The target is a serine aminopeptidase S33 domain-containing protein from Bacillaceae.

Target sequence (possibly a single domain): MHIRPAKELFLKGNDKGILLLHSYTSHTRDMKKLAEYLNKQIDCTCYVPLFNGHGEQSESLLTTTIHDWWKDVQEAYDFLQTQGVKKISVIGLSVGGIFTLKLAQEKPIDRLIVMSVPKDRTP

Starting nanobody, numbered sequentially rather than by an antibody scheme: QVQLQESGGGLVQPGGSLRLSCAASGTLSSDASMGWYRQAPGKERELVASILSNGYLYYAESVEGRFTISRDNVKNTLYLQMNSLKPEDTAMYYCRDKGSGSWGQGTQVTVSS

Structure prediction before any mutation:
Amino acid sequence: MHIRPAKELFLKGNDKGILLLHSYTSHTRDMKKLAEYLNKQIDCTCYVPLFNGHGEQSESLLTTTIHDWWKDVQEAYDFLQTQGVKKISVIGLSVGGIFTLKLAQEKPIDRLIVMSVPKDRTP
Amino acid sequence: QVQLQESGGGLVQPGGSLRLSCAASGTLSSDASMGWYRQAPGKERELVASILSNGYLYYAESVEGRFTISRDNVKNTLYLQMNSLKPEDTAMYYCRDKGSGSWGQGTQVTVSS
């Protein structure tokens, strides 16, 4: 095994919560760096959940996987809500951005940011 | 590849206790949360409790104060201590490892007088 599995990140801070939703791919590093920056700079409570499931999938199973991810998003919001935060803001990348918009229709969200796909690498 | 096997379910009277175990075989990812889910007949599977890789805990409101999730990393086993059981806790209980996306086969808990 030459590649470490992706890892969730939870950084406890003050009563302002930020949920950071990555894409299905391996974009979790950028979300984790953003979470660490926000936690350090403004002491917010940040959660970067991991949306994982493995399997060879047909088109019908792909739809089922999207429902599982949506449940993971809802569970991540509920987790963060139990961690002493009073307001939750959401940042979503690509597919995570779509889930951010859907979550905003169903749950209280203070602020939201939707990002499509990073165009450049940063040092 | 991870295989998960739940055990410890059974029939118990209201107010009773059960301890569920979820034994993992294969390589577990310590980088993601694990959790217990339940599914009652005619209902969707719901998250009951989870433990993050860094040890932070979540409980659904319906079980807070009655259930305790824990993990033994040496034995690769996830536990759910269920106290003060109620008939509405009757369900098939599943464990899940979010790192691999694996589910167990489930263990039945029936709370009946």

Binding has not been measured; all structures and outcomes described here are computed predictions.

## Variant 1: Y56W

Once Y56W is introduced, the binder is predicted to bind far more weakly than the starting design, which serves as the reference. In CDR2, Y56 rests against target F10 and F79. The tryptophan variant cannot be placed reliably on the target, so a poor fit of the larger ring is only an inference. Y56 stays.

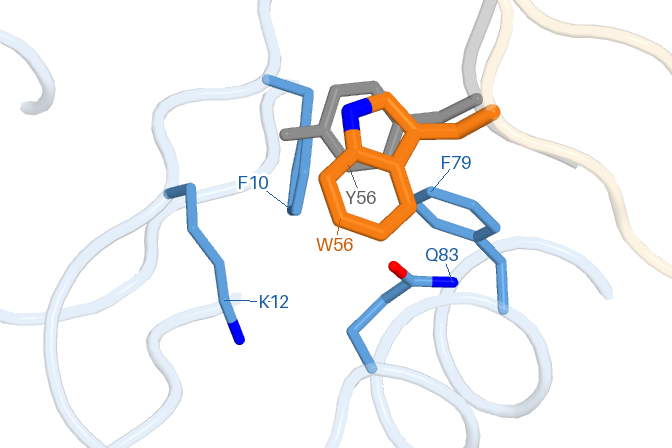
Y56W near target F10, K12, F79 and Q83, with the old side chain gray, the new one orange and target residues blue. The close-ups each come from a single predicted structure, whose polar contacts are dashed; the text goes by what most predictions agree on, which may be fewer bonds.

## Variant 2: Y56I

The Y56I variant is expected to show weaker binding than the reference. Its binding geometry is also uncertain. Isoleucine is hydrophobic but branched, suggesting that target F10 and F79 prefer a flat ring of tyrosine's size. The edit is dropped.

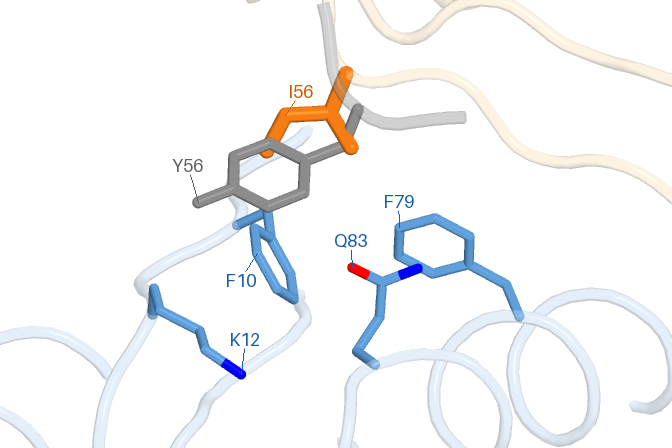
Y56I with target F10, K12, F79 and Q83.

## Variant 3: S53G

The S53G variant binds the target much worse in the model. S53, in CDR2, makes a backbone hydrogen bond with target E8. Glycine yields no dependable complex, possibly because its flexibility loosens the loop that presents this bond. S53 is retained.

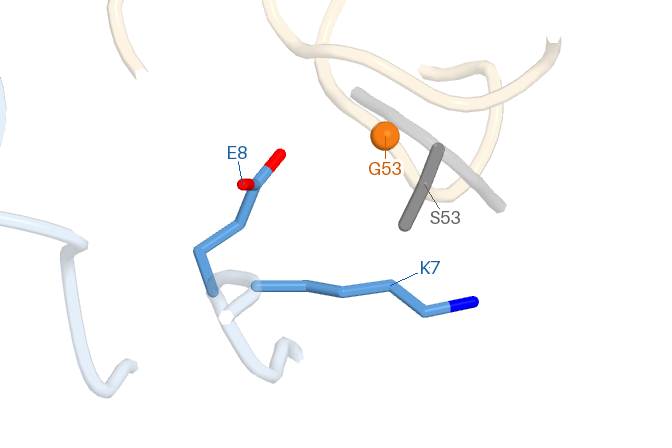
S53G beside target K7 and E8.

## Variant 4: R96S

The binder carrying R96S is computed to bind more tightly than the reference. In CDR3, R96 forms a salt bridge with target D72, whereas serine makes no lasting contact. Binder K98 gains a backbone-to-backbone hydrogen bond with target G53, although binder D97 approaches the like-charged target E56. The smaller residue may let the loop settle against the target. This variant becomes the reference.

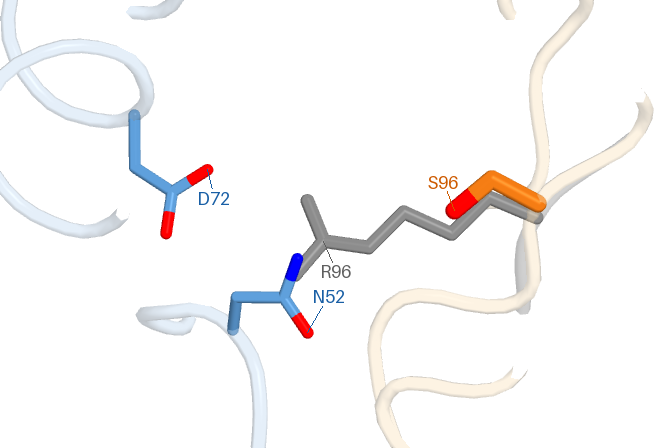
R96S with target N52 and D72.

## Variant 5: G101A

Relative to the reference, G101A makes the nanobody a better predicted binder. Either residue at this CDR3 position only grazes target N52 and G53. Elsewhere, binder A32 now meets target L50, binder D97 no longer lies near target E56, and binder D31 loses a salt bridge to target K7. The benefit therefore seems indirect, perhaps through a stiffer loop. G101A joins R96S in the reference.

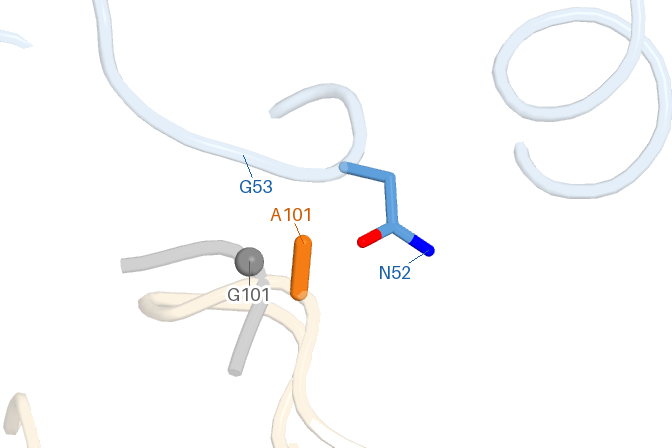
G101A beside target N52 and G53.

## Variant 6: L52F

The modelled L52F variant looks like a far worse binder than the reference. L52, in CDR2, nestles among target E8, F10, Y47 and F79. With phenylalanine, no trustworthy arrangement emerges; the rigid ring may be the wrong shape for this largely aromatic site. L52 stays.

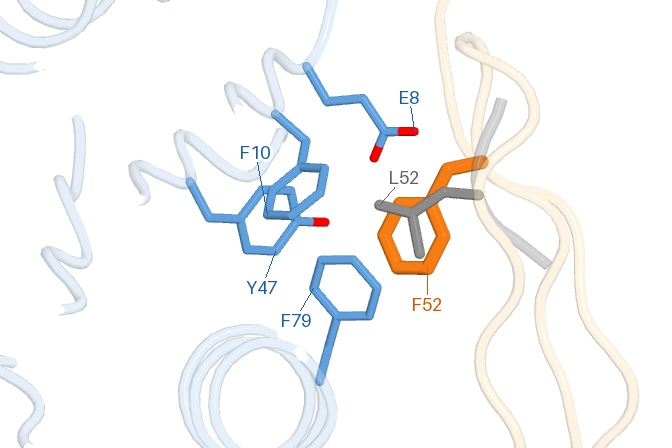
L52F among target E8, F10, Y47 and F79.

## Variant 7: S100R

With S100R introduced, the nanobody becomes a tighter binder in the prediction. S100, in CDR3, has no persistent partner. Arginine, long and positively charged, reaches target E56 to form a salt bridge and adds a backbone hydrogen bond with target S60. These contacts plausibly explain the gain, and S100R is added to the reference.

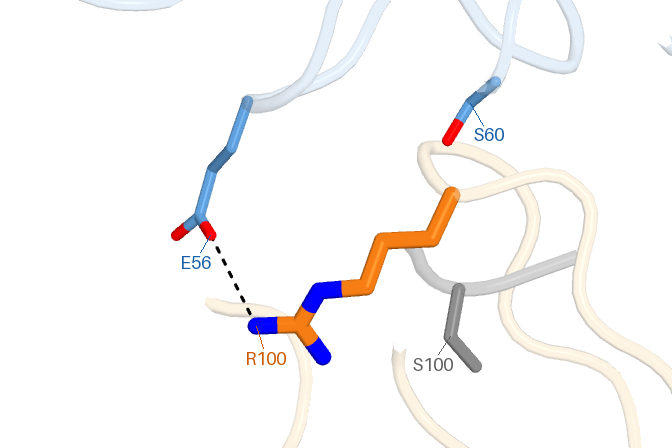
S100R with target E56 and S60.

## Variant 8: L52F with R100 present

On the updated reference, L52F is expected to give much weaker binding. Phenylalanine keeps leucine's contacts with target Y47 and F79 but loses those with E8 and F10. Binder N54 comes against target F10, while binder L57 loses its backbone hydrogen bond to target Q83. The ring appears to shift CDR2, and the edit is discarded.

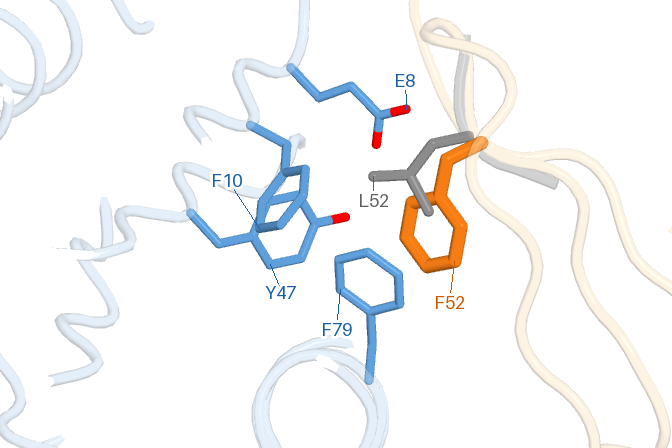
L52F with target E8, F10, Y47 and F79.

## Variant 9: S33T

The S33T variant is predicted to bind the target far worse. In CDR1, threonine still hydrogen-bonds to target E8, in place of serine's backbone bond. However, binder D31 loses its backbone pairing with E8, and binder A32 leaves target L50. New links from binder D31 to target K7 and binder K98 to the L50 backbone apparently do not compensate. The added methyl group may displace the loop. S33 is kept.

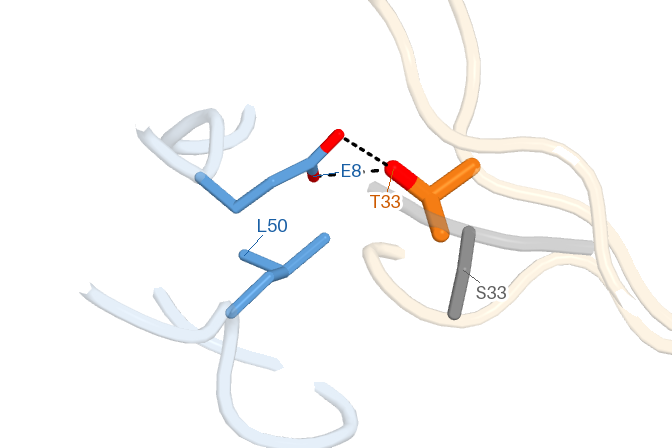
S33T near target E8 and L50.

## Variant 10: D31K

The binder carrying D31K is computed to bind about as tightly as the reference. Both residues at this CDR1 position lie against target K7 and pair with the backbone of target E8. Lysine removes the like-charge encounter with target E56, yet nothing is gained, suggesting that this repulsion costs little. The reference is unchanged.

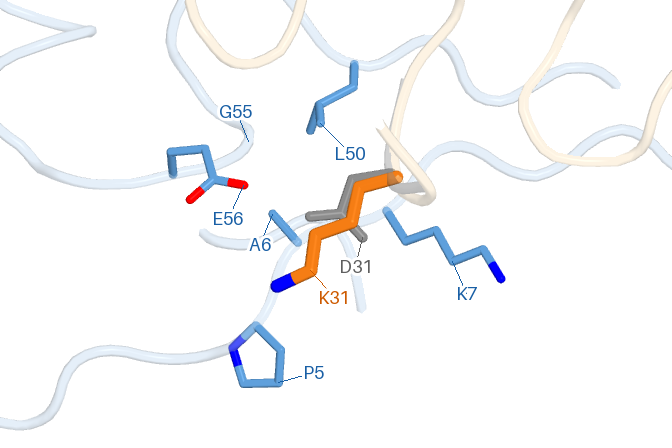
D31K near target A6, K7, G55 and E56.

## Variant 11: L52P

Compared with the reference, L52P gives a much poorer predicted binder. Proline touches target F79 but gives up leucine's packing with target E8, F10 and Y47. Binder S33 gains a hydrogen bond to E8 and binder N54 meets F10, but proline is probably too short to fill the site and may distort the backbone. L52 remains.

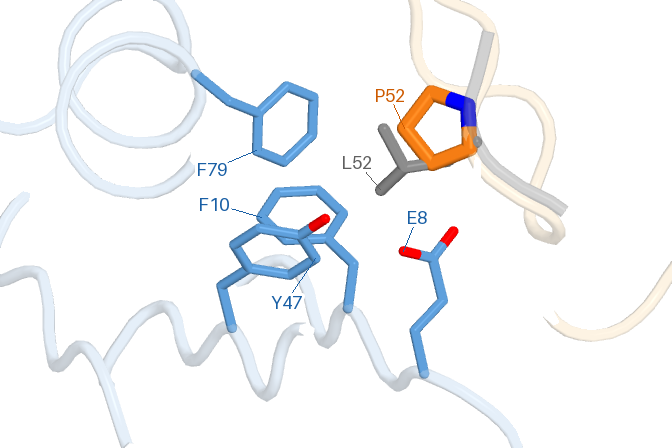
L52P among target E8, F10, Y47 and F79.

## Variant 12: D31L

In the model, D31L looks like neither a better nor a worse binder than the reference. Leucine preserves the contacts with target K7 and the E8 backbone, and also lies against target A6, G55 and E56. Together with D31K, this suggests that the backbone matters more here than the side chain. D31 stays.

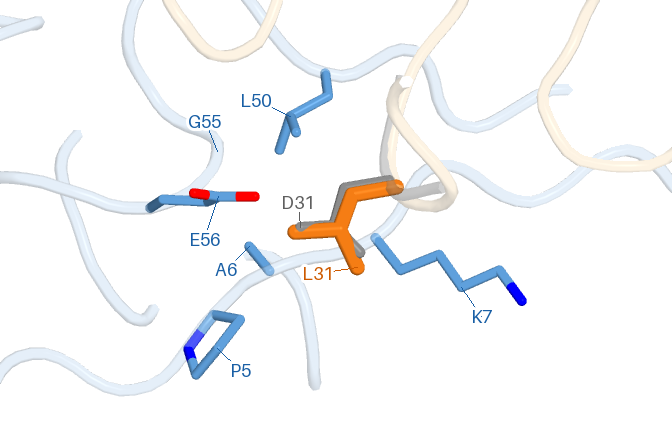
D31L with target A6, K7, G55 and E56.

## Variant 13: S30A

Once S30A is introduced, predicted binding is neither tighter nor weaker. Serine and alanine both merely brush target K7, so this CDR1 hydroxyl seems to contribute little. The edit is not carried forward.

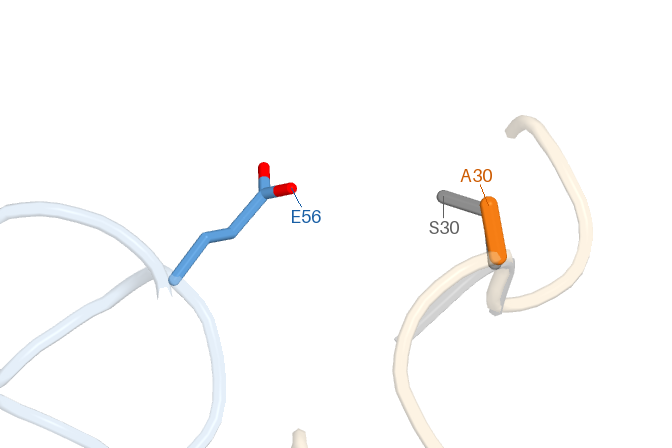
S30A with target E56.

## Variant 14: Y58S

The Y58S variant is expected to show weaker binding than the reference. In CDR2, Y58 lies across the helical target residues D78, F79 and T82. Serine still touches F79 and hydrogen-bonds to T82, but no longer reaches D78. A small polar group seemingly cannot replace the ring's broad surface. Y58 is retained.

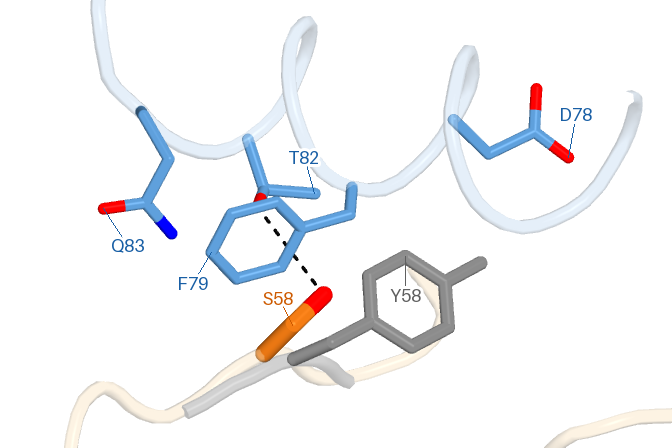
Y58S beside target D78, F79, T82 and Q83.

## Variant 15: G99S

The G99S variant binds far worse in the prediction. G99, in CDR3, pairs its backbone with those of target H54 and G55; serine keeps only the G55 bond. As with S33T, binder D31 trades its backbone bond to target E8 for a salt bridge to target K7, and binder A32 loses target L50. A side chain here may prevent close approach. G99 stays.

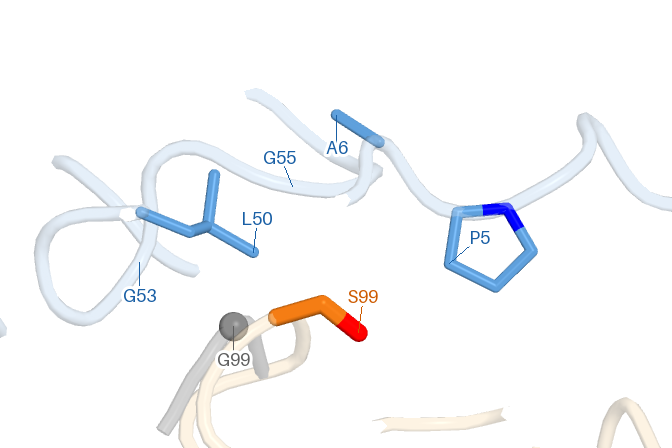
G99S near target L50, G53 and G55.

## Variant 16: A32G

The binder carrying A32G is computed to bind much less tightly than the reference. A32, in CDR1, sits against target L50. The glycine variant's placement is unreliable, but losing the methyl group could both remove hydrophobic contact and loosen the loop. A32 is kept.

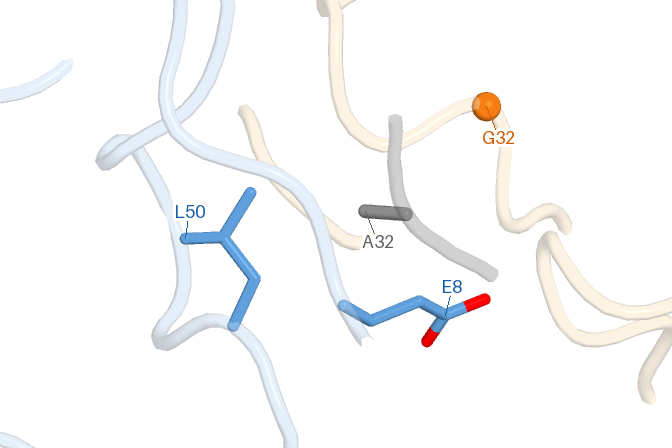
A32G laid onto the earlier design's pose, with target E8 and L50.

## Variant 17: N54Y

Relative to the reference, N54Y makes a far poorer predicted binder. N54, in CDR2, hydrogen-bonds to the backbone of target F10. No convincing complex is obtained with tyrosine, which may be too bulky to reproduce that short polar link. The edit is dropped.

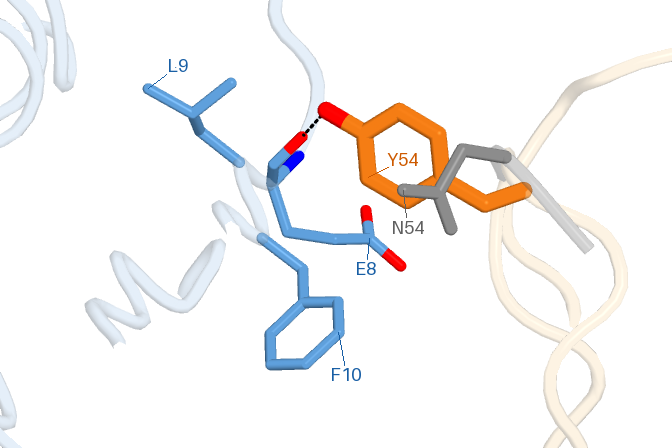
N54Y beside target E8, L9 and F10.

## Final design

The best design carries R96S, S100R and G101A. It is predicted to bind far better than the starting nanobody, with a confidently modelled interface.

Final sequence: QVQLQESGGGLVQPGGSLRLSCAASGTLSSDASMGWYRQAPGKERELVASILSNGYLYYAESVEGRFTISRDNVKNTLYLQMNSLKPEDTAMYYCSDKGRASWGQGTQVTVSS

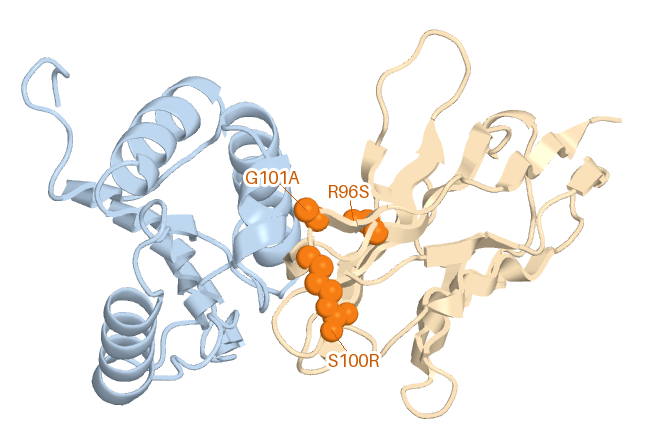
The final complex, with the target pale blue, the binder pale orange and side chains that differ from the start as orange spheres.

The predictions favor a binder that covers the aromatic patch at target F10, Y47 and F79 with closely matched shapes: leucine at binder position 52 and tyrosines at 56 and 58. They also favor compact residues along the target's E8–F10 stretch and nearby L50, with binder S33, S53 and N54 supplying hydrogen bonds and A32 a small hydrophobic contact. Binder position 31 pairs through its backbone and tolerates varied side chains, while position 30 accepts alanine.

In CDR3, the favored pattern is serine at 96, glycine at 99 for backbone pairing, arginine at 100 facing target E56, and alanine at 101. Binder K98 forms salt bridges with target D72 and E75, and framework Y37 and L47 also meet E75, although these binder positions are untested. The predictions argue against reshaping binder L52 or Y56, shrinking Y58, adding bulk at 33, 54 or 99, and placing glycine at 32 or 53.